# Substitutions in a minibinder against a probable zinc-binding protein from Nostocales

The binder covered a surface of loops and adjoining helices on a probable zinc-binding domain-containing protein from Nostocales, where aromatic side chains lay among basic and polar ones. The 72-residue minibinder met it with two helices and their connecting loop. All structures and binding outcomes described here were computed, not measured.

Target sequence: MSIKKKARKTANPQRKKTQKKRQQILGDKIIVNFAKLSEASKRSYGIPSYYESYTYNCIACGKDFQFSASLQQQWYEEKKKYFWMRPNKCGVCYEESLQLKREIATFPKLLRTSLTIDELKEMLAKLEKFNLLSKNKFDSSLYNRIKKY

Starting binder: LLEMVRRMKTITMRMLQRAHEADQEIMNRNDGTDNPAEMDEEDREMMEMYLEMLLDLSEIMFILDEIEERLQ

Predicted complex (target, then binder):
């Protein structure tokens, strides 16, 4: 089946009849509060009755990570993200990306100061790592400024 | 007639899937953000276009579901 965005396996008719028992086993289902979804999400076809945790690959590290029901609720109901968009990085890679972004934002100011060779190498390594985590977010102009320092 | 409606639903759902994947790809190349202020202008315009398309395709699906229900 080519519909990957729903990511949830459709329950067969027999699974629907036994859902009461399996809801206790899964424990992490959360009923979708349709009223709290973004306006675009409310107009979307195929919104499910509940969030179920599911797993997919982090684009940065390639490891599987869980998009839990509680994170889905926060993402779609509190942050108002469009229902069919999901995070592309696991929490670890996301946090690393944010930290590197904050550090890299200081680099233009640092280039006006006295920097050692080791400091310059560390700055270049952080730009390279950020590119790996963020895919296609390489700031070549800043990289070249550091190289020319 | 019913079979025709079901074929249209299949085609429309495939178009929805492709448009959703395109939106996710735009988000991915913008560091996982859907914040317009954090996107370049071309990507922001493209995402808006796909969102409009997705909402139109969703409307078509709602209509096709209604027609299918009446034919059954």
């Amino acid at each position: 089946m080519s519909i990957k965005k729903k990511a949830r396996k459709t329950a067969n008719p027999q699974r629907k009849k036994t859902q009461k028992k399996r809801q206790q086993i899964l424990g992490d289902k959360i009923i979708v509060n349709f009223a709290k979804l973004s306006e675009a999400s409310k107009r979307s076809y195929g919104i499910p009755s509940y969030y179920e945790s599911y797993t997919y690959n982090c684009i940065a590290c390639g490891k599987d990570f869980q998009f839990s029901a509680s994170l889905q609720q926060q993402w779609y109901e509190e942050k108002k993200k469009y229902f069919w968009m999901r995070p592309n990085k696991c929490g670890v890679c996301y946090e690393e990306s944010l930290q590197l972004k904050r550090e890299i934002a200081t680099f233009p100011k640092l280039l006006r100061t006295s920097l050692t060779i080791d400091e310059l190498k560390e700055m270049l390594a952080k730009l390279e790592k950020f590119n790996l985590l963020s895919k296609n977010k390489f700031d070549s102009s800043l990289y070249n400024r550091i190289k020319k320092y | 007639l019913l079979e025709m409606v079901r074929r249209m639903k299949t085609i429309t759902m495939r178009m929805l899937q492709r448009a959703h994947e395109a939106d996710q790809e735009i988000m991915n190349r913008n560091d996982g953000t859907d914040n317009p202020a954090e996107m370049d202008e071309e990507d922001r315009e493209m995402m808006e276009m796909y969102l409009e398309m997705l909402l139109d395709l969703s409307e078509i699906m709602f209509i096709l579901d209604e027609i299918e229900e009446r034919l059954q």

Each design was made from, and compared with, the current lead, initially the starting binder. Substituted residues belong to the binder, and their contact partners to the target.

## The loop and the helical faces

D31->N replaced a loop aspartate that formed a salt bridge with target K89 and hydrogen bonds with S97 and S134. Its predicted effect on binding was neutral, and it was not kept. The asparagine hydrogen-bonded to K89 and rested against S134, suggesting that an uncharged polar group could serve here.

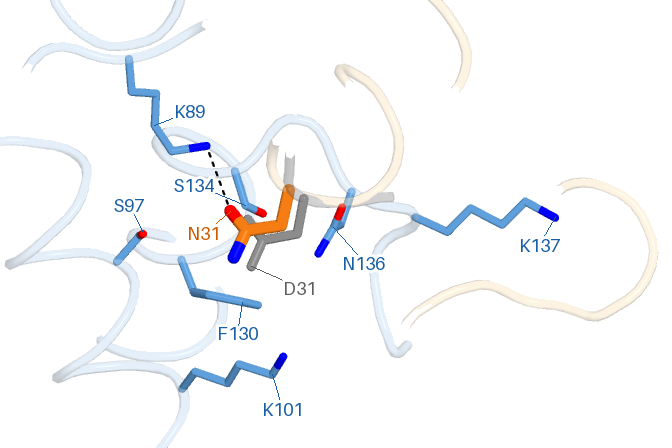
Binder D31->N near target K89, S97 and S134, with the old side chain gray, the new one orange and target residues blue. Here and below, any dashes link polar atoms that lie close in one sampled model; the discussion ignores those that don't recur across predictions.

Q17->E and E21->R altered helix 1, where Q17 lay against target K4 and E21 grazed S2. The variant was predicted to be just as able to bind, and the lead stood. Neither new residue held a steady contact, so this edge probably contributed little.

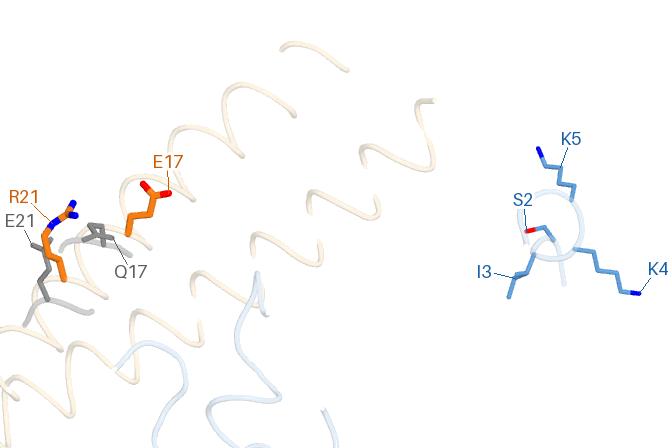
Q17->E and E21->R near target S2 and K4.

A19->S changed a helix 1 residue without steady contacts, while L54->F enlarged a helix 2 residue touching target Y82. Predicted affinity was neither gained nor lost, and neither was retained. The pose shifted: F54 met S44 and W84, and binder L16 reached Y45, but contacts with M85, R86 and N88 lapsed, perhaps offsetting the gains.

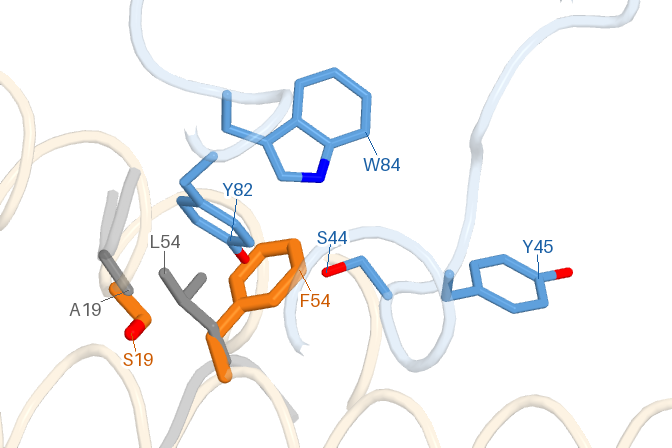
L54->F and A19->S with target S44, Y45, Y82 and W84.

D34->L removed the loop's salt bridge to target K81, and F62->Y added a hydroxyl to a helix 2 ring lying against S44 and Y45. The modelled effect was negative, and both were discarded. L34 touched K81 and M85, while Y62 added a hydrogen bond to the S44 backbone. The lost charge pair was a plausible cause, though not tested separately.

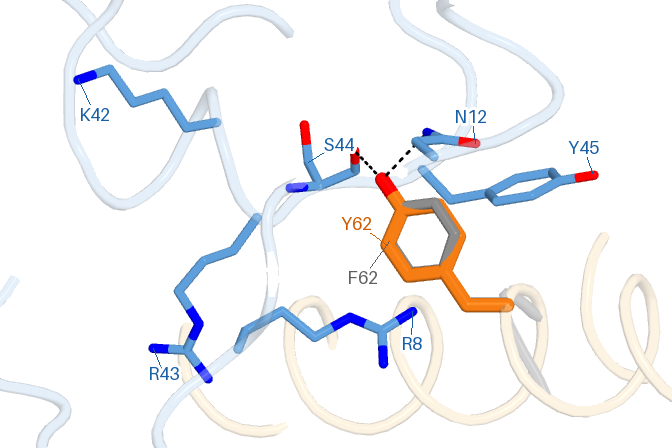
F62->Y near target S44 and Y45, with the old binder laid onto the new pose.

G32->Q gave a side chain to a loop position that skimmed target N88 and K89, and F62->L removed the ring beside S44 and Y45. This design was expected to bind less well and was dropped. Q32 hydrogen-bonded to the R86 and N88 backbone, but L62 retained only Y45. The pose moved and contacts with target I59 and M85 were lost, which may have outweighed the new bonds.

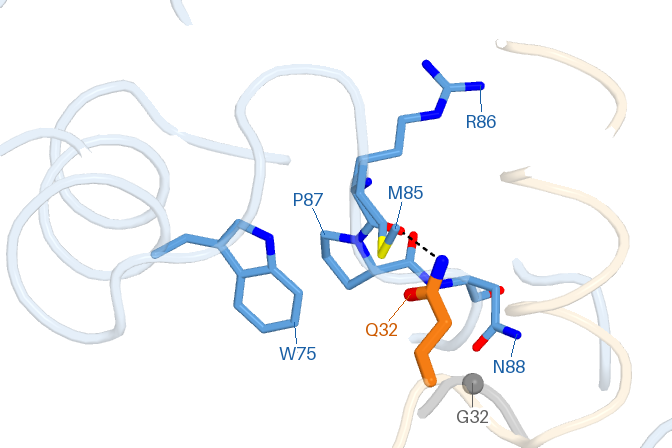
G32->Q near target R86, P87 and N88.

A19->T, at the noncontacting helix 1 position, accompanied S58->N in helix 2, where serine nestled against target S44 and Y45 and hydrogen-bonded to the latter's backbone. Predicted affinity fell sharply, and the lead stayed. No reliable binding arrangement emerged, so contacts could not identify the cause.

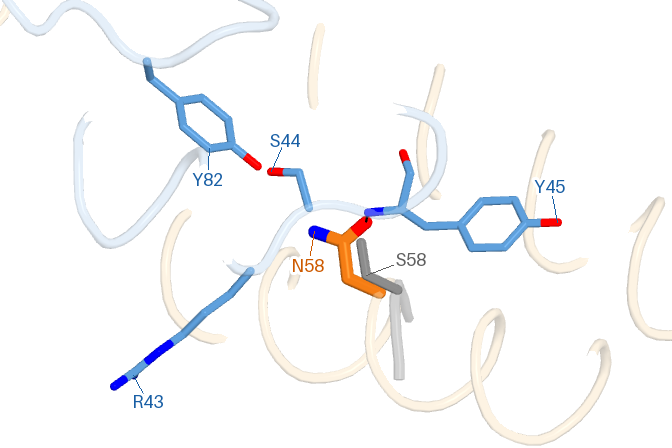
S58->N near target R43, S44 and Y45.

## Around target M85 and Y45

M27->Y replaced a helix 1 methionine touching target W75 and M85, and G32->Q again filled the loop position near N88 and K89. The computed effect was positive, and this design became the current lead. Y27 lay against M85, while Q32 hydrogen-bonded to the R86 and N88 backbone and rested on P87 and N88. Its amide may have anchored the loop, but the credit could not be divided between the substitutions.

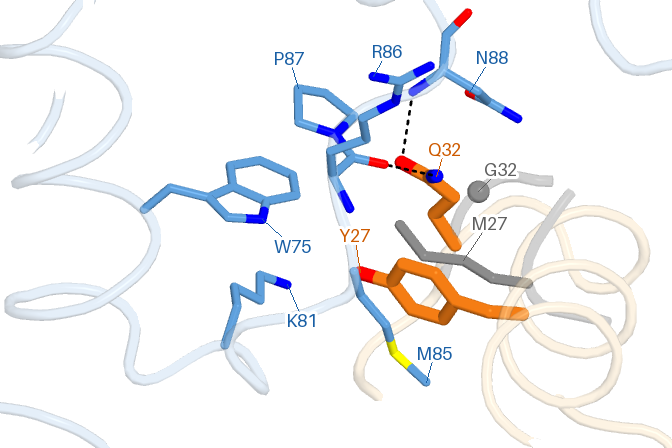
M27->Y and G32->Q with target W75, M85, R86, P87 and N88.

T10->I changed a helix 1 residue with no lasting target contact. The variant was predicted to bind equally well and was not adopted. Isoleucine also stayed clear of the target, probably leaving its greater hydrophobicity unused.

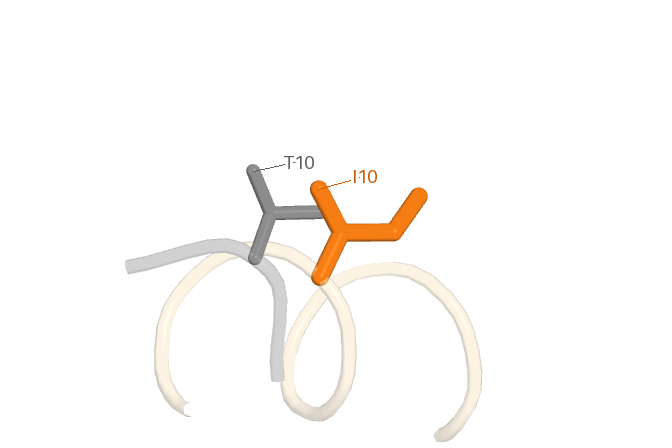
T10->I, with no target residue close enough to be drawn.

D23->E lengthened a helix 1 residue touching target M85, and M61->I introduced branching in helix 2 against Y45. Affinity was predicted to decline, and both were set aside. E23 met Y82 instead of M85. I61 still touched Y45, but binder D65 no longer packed against that ring, suggesting a poorer fit around it.

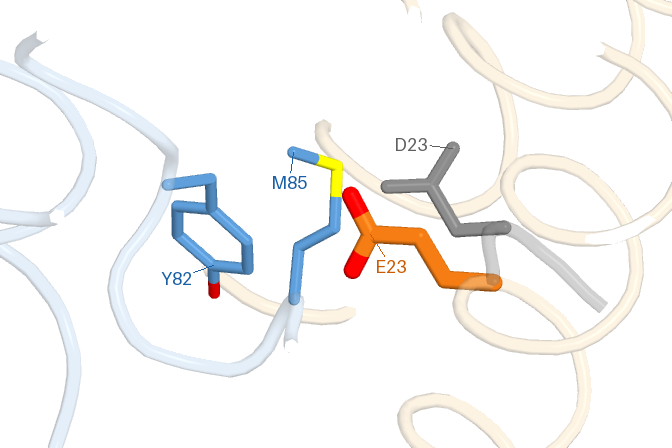
D23->E near target Y82 and M85.

S58->A removed the hydroxyl from the serine bonded to the target Y45 backbone, while M61->F put a ring against Y45. The predicted effect was strongly negative, and the design was rejected. The binder could not be placed with confidence. A lost hydrogen bond or crowding at Y45 might have been responsible.

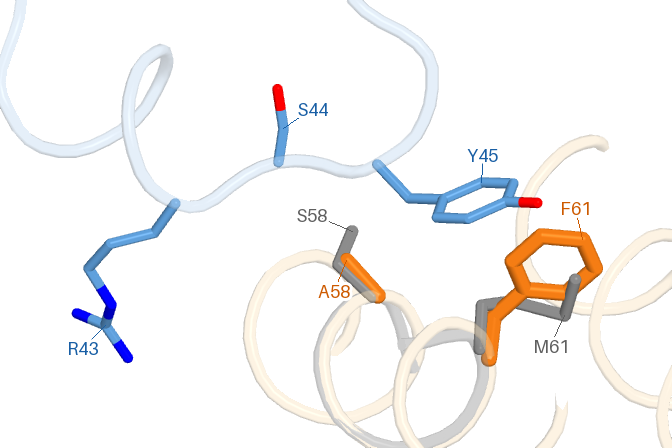
S58->A and M61->F near target R43, S44 and Y45, with the variant laid onto the earlier design's pose.

D23->L made the contact with target M85 nonpolar, and E69->R reversed a charge in helix 2 that had no steady partner. Modelled binding was about unchanged, so the lead remained. L23 touched both Y82 and M85, while R69 stayed unengaged. Binder Y27 reached W75 and Q32 traded its R86 backbone bond for one to K89, apparently an even exchange.

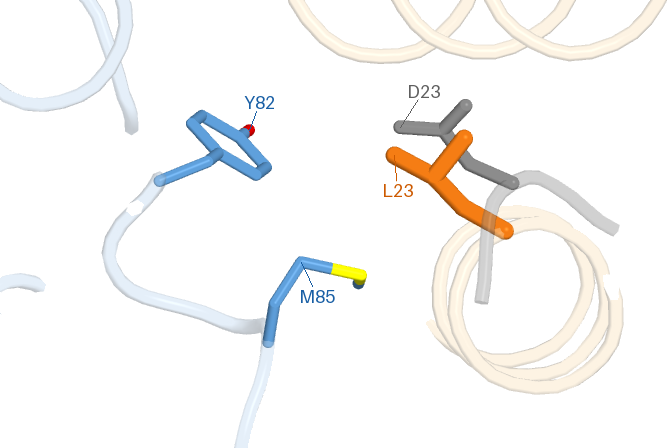
D23->L near target Y82 and M85.

L16->K placed a charge in helix 1 at the margin of target Y45, and Y27->M restored the original residue against M85. Much predicted affinity was lost, and neither was kept. No dependable pose was found. Because methionine had been compatible with earlier poses, suspicion fell on a lysine beside the aromatic patch, though this was not isolated.

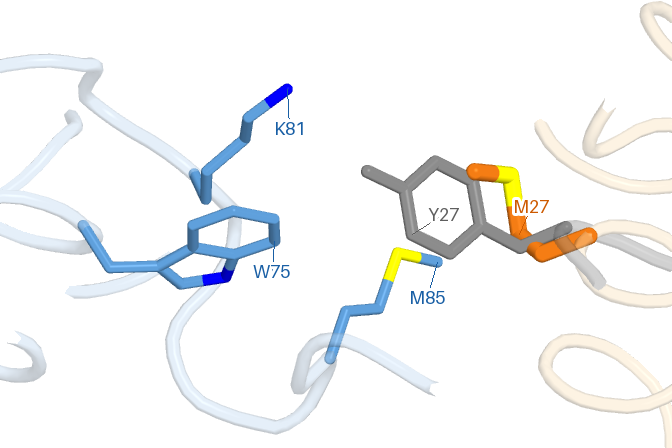
Y27->M near target W75, K81 and M85, with the variant laid onto the earlier design's pose.

## Around target W84, N88 and Y82

H20->R replaced a helix 1 histidine lying against target W84. Its effect on binding was predicted to be positive, and it was carried into the current lead. Arginine kept the W84 contact and added a hydrogen bond to the Y45 backbone. Its length probably let it link these two target loops.

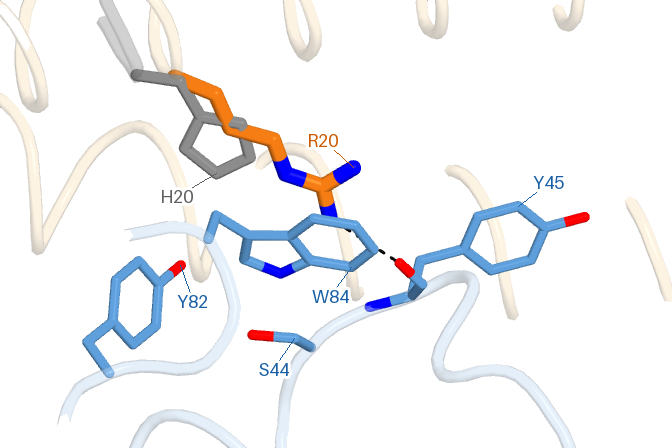
H20->R with target S44, Y45, Y82 and W84.

N28->D charged a helix 1 residue touching target N88, and L54->S shrank the helix 2 residue against Y82. The variant was modelled as better able to bind and became the current lead. D28 hydrogen-bonded to N88, while S54 only brushed Y82. A carboxylate may have suited this basic neighborhood, but either substitution could have supplied the gain.

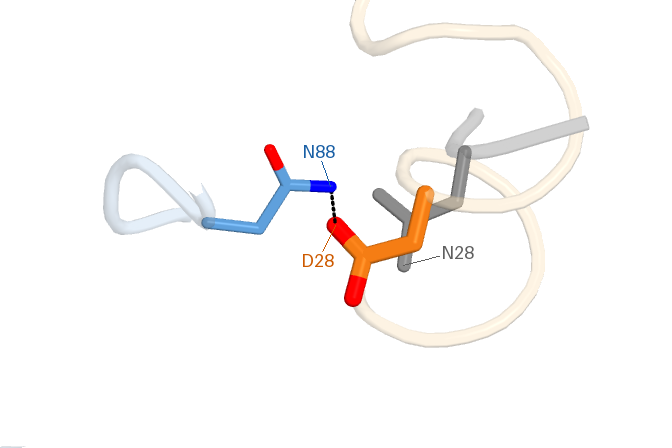
N28->D beside target N88.

D23->R reversed the charge next to target M85, and E69->Y changed the unengaged helix 2 position. Computed affinity held level, and neither was retained. R23 spanned Y82 and M85, Y69 found no partner, and binder E38 lost a backbone hydrogen bond to K137. Position 23 seemed not to require an acid.

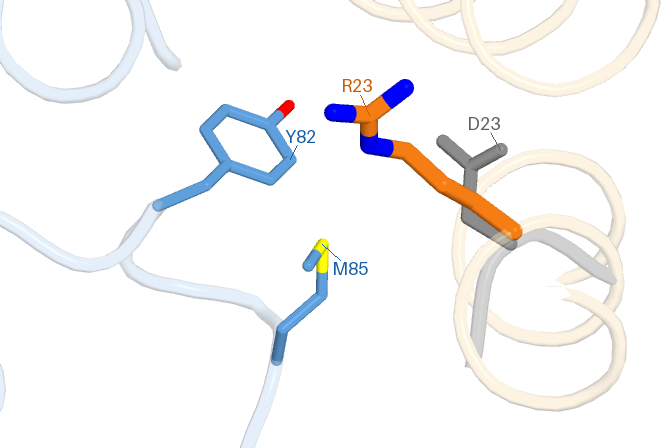
D23->R near target Y82 and M85.

## Helix 2 along target R43, S44 and Y45

L55->F enlarged a residue resting on target R43. The expected effect was neutral, and leucine stayed. The ring reached A40 as well, while binder D31 lost contact with K137. Leucine probably already supplied enough nonpolar surface.

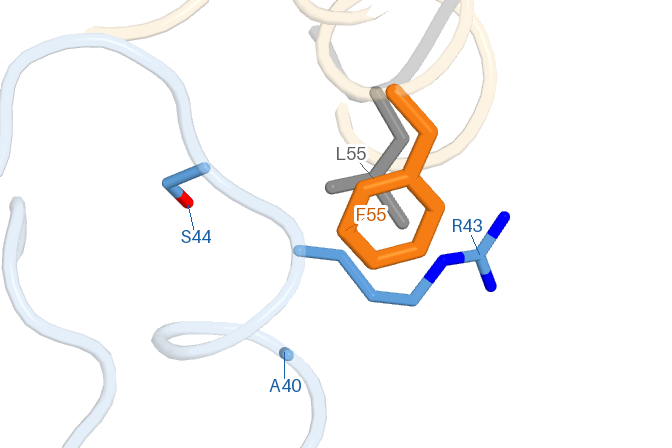
L55->F near target A40, R43 and S44.

S58->N revisited the serine bonded to the target Y45 backbone, now with D65->G, which removed a side chain that hydrogen-bonded to and lay against Y45. The variant was predicted to bind just as well and was not adopted. N58 bonded to the R43 and Y45 backbone, possibly compensating for G65, which made no steady contact. Asparagine could therefore fit, implying that the earlier large loss depended on A19->T or the surrounding sequence.

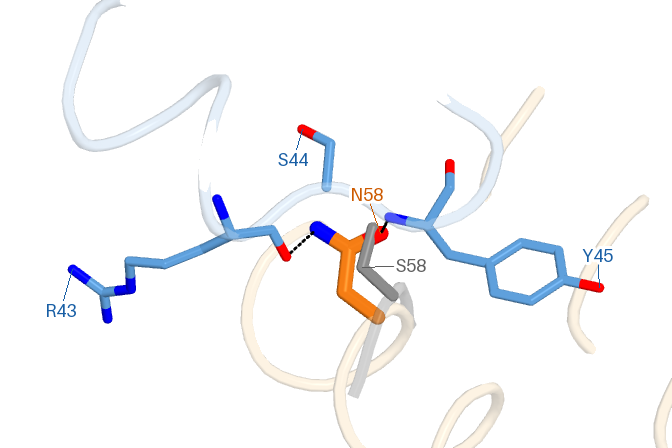
S58->N with target R43, S44 and Y45.

F62->S removed the ring against target S44 and Y45, and D65->E lengthened the acid bonded to Y45. Predicted affinity neither rose nor fell, and the lead stood. S62 scarcely reached Y45, whereas E65 preserved the aspartate's contacts. The ring appeared dispensable in this setting.

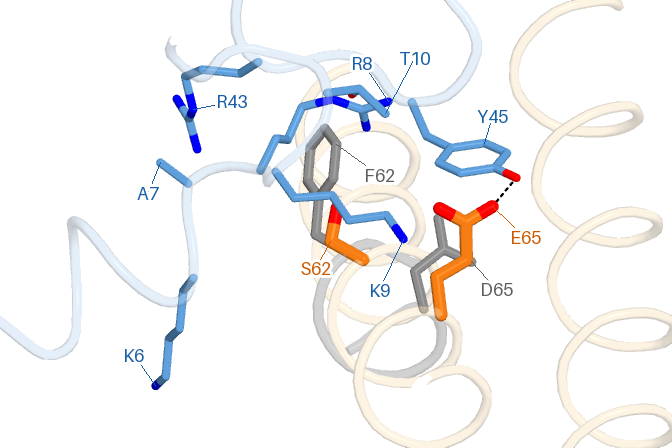
F62->S and D65->E near target R43 and Y45.

D40->S changed a loop residue lacking steady contacts, and F62->R replaced the same ring beside target S44 and Y45. The modelled effect was neutral, and neither was kept. Binder S40 remained unengaged, while R62 lay along Y45 and hydrogen-bonded to the R43 backbone, plausibly making up for the ring.

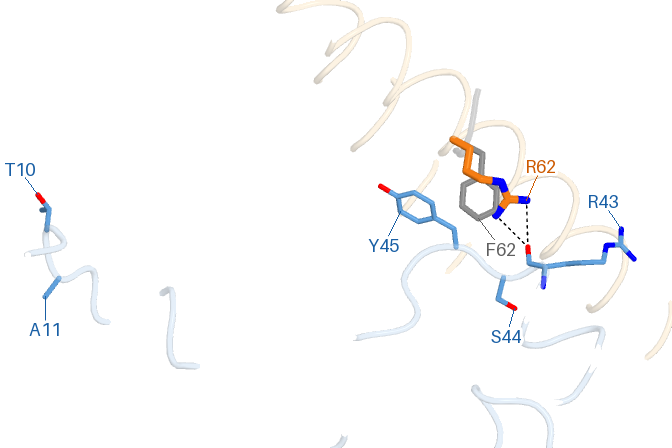
F62->R near target R43, S44 and Y45.

## The whole interface

The best design carried H20->R, M27->Y, N28->D, G32->Q and L54->S. It was predicted to bind far better than the starting binder, with a confidently modelled interface.

Final binder: LLEMVRRMKTITMRMLQRAREADQEIYDRNDQTDNPAEMDEEDREMMEMYLEMSLDLSEIMFILDEIEERLQ

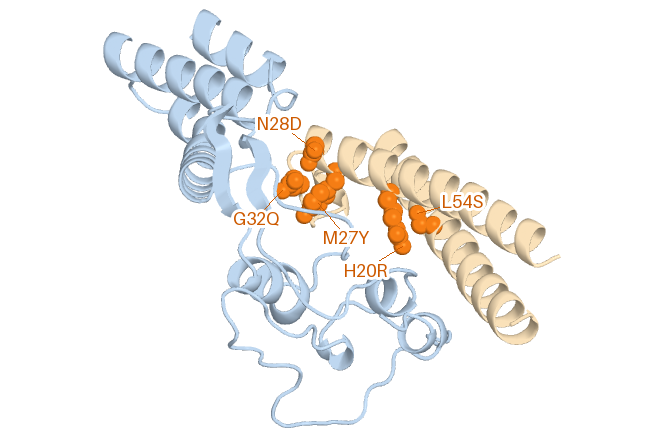
The final complex, with the target pale blue, the binder pale orange and side chains differing from the start as orange spheres.

The predictions favored a binder engaging both the target loop around Y45 and the stretch from K81 to K89. The clearest preference was for arginine at binder position 20, touching W84 while bonding to the Y45 backbone. Tyrosine at 27 against M85 with glutamine at 32 along the R86 to N88 backbone was favored as a pair, as was aspartate at 28 beside N88 with a small serine at 54.

Around target Y45, the models supported a small hydrogen-bonding residue at binder position 58 and flexible methionine at 61. Aspartate at 34 paired with target K81, and position 31 accepted an acid or amide against K89. Positions 23, 55 and 62 allowed some variety, while changes at 10, 17, 21, 40 and 69 brought no evident benefit.

The predictions argued against replacing the acid at 34 with leucine, putting lysine at 16, stripping the hydroxyl from 58, or placing a branched or aromatic residue at 61, although each caution came from a paired substitution.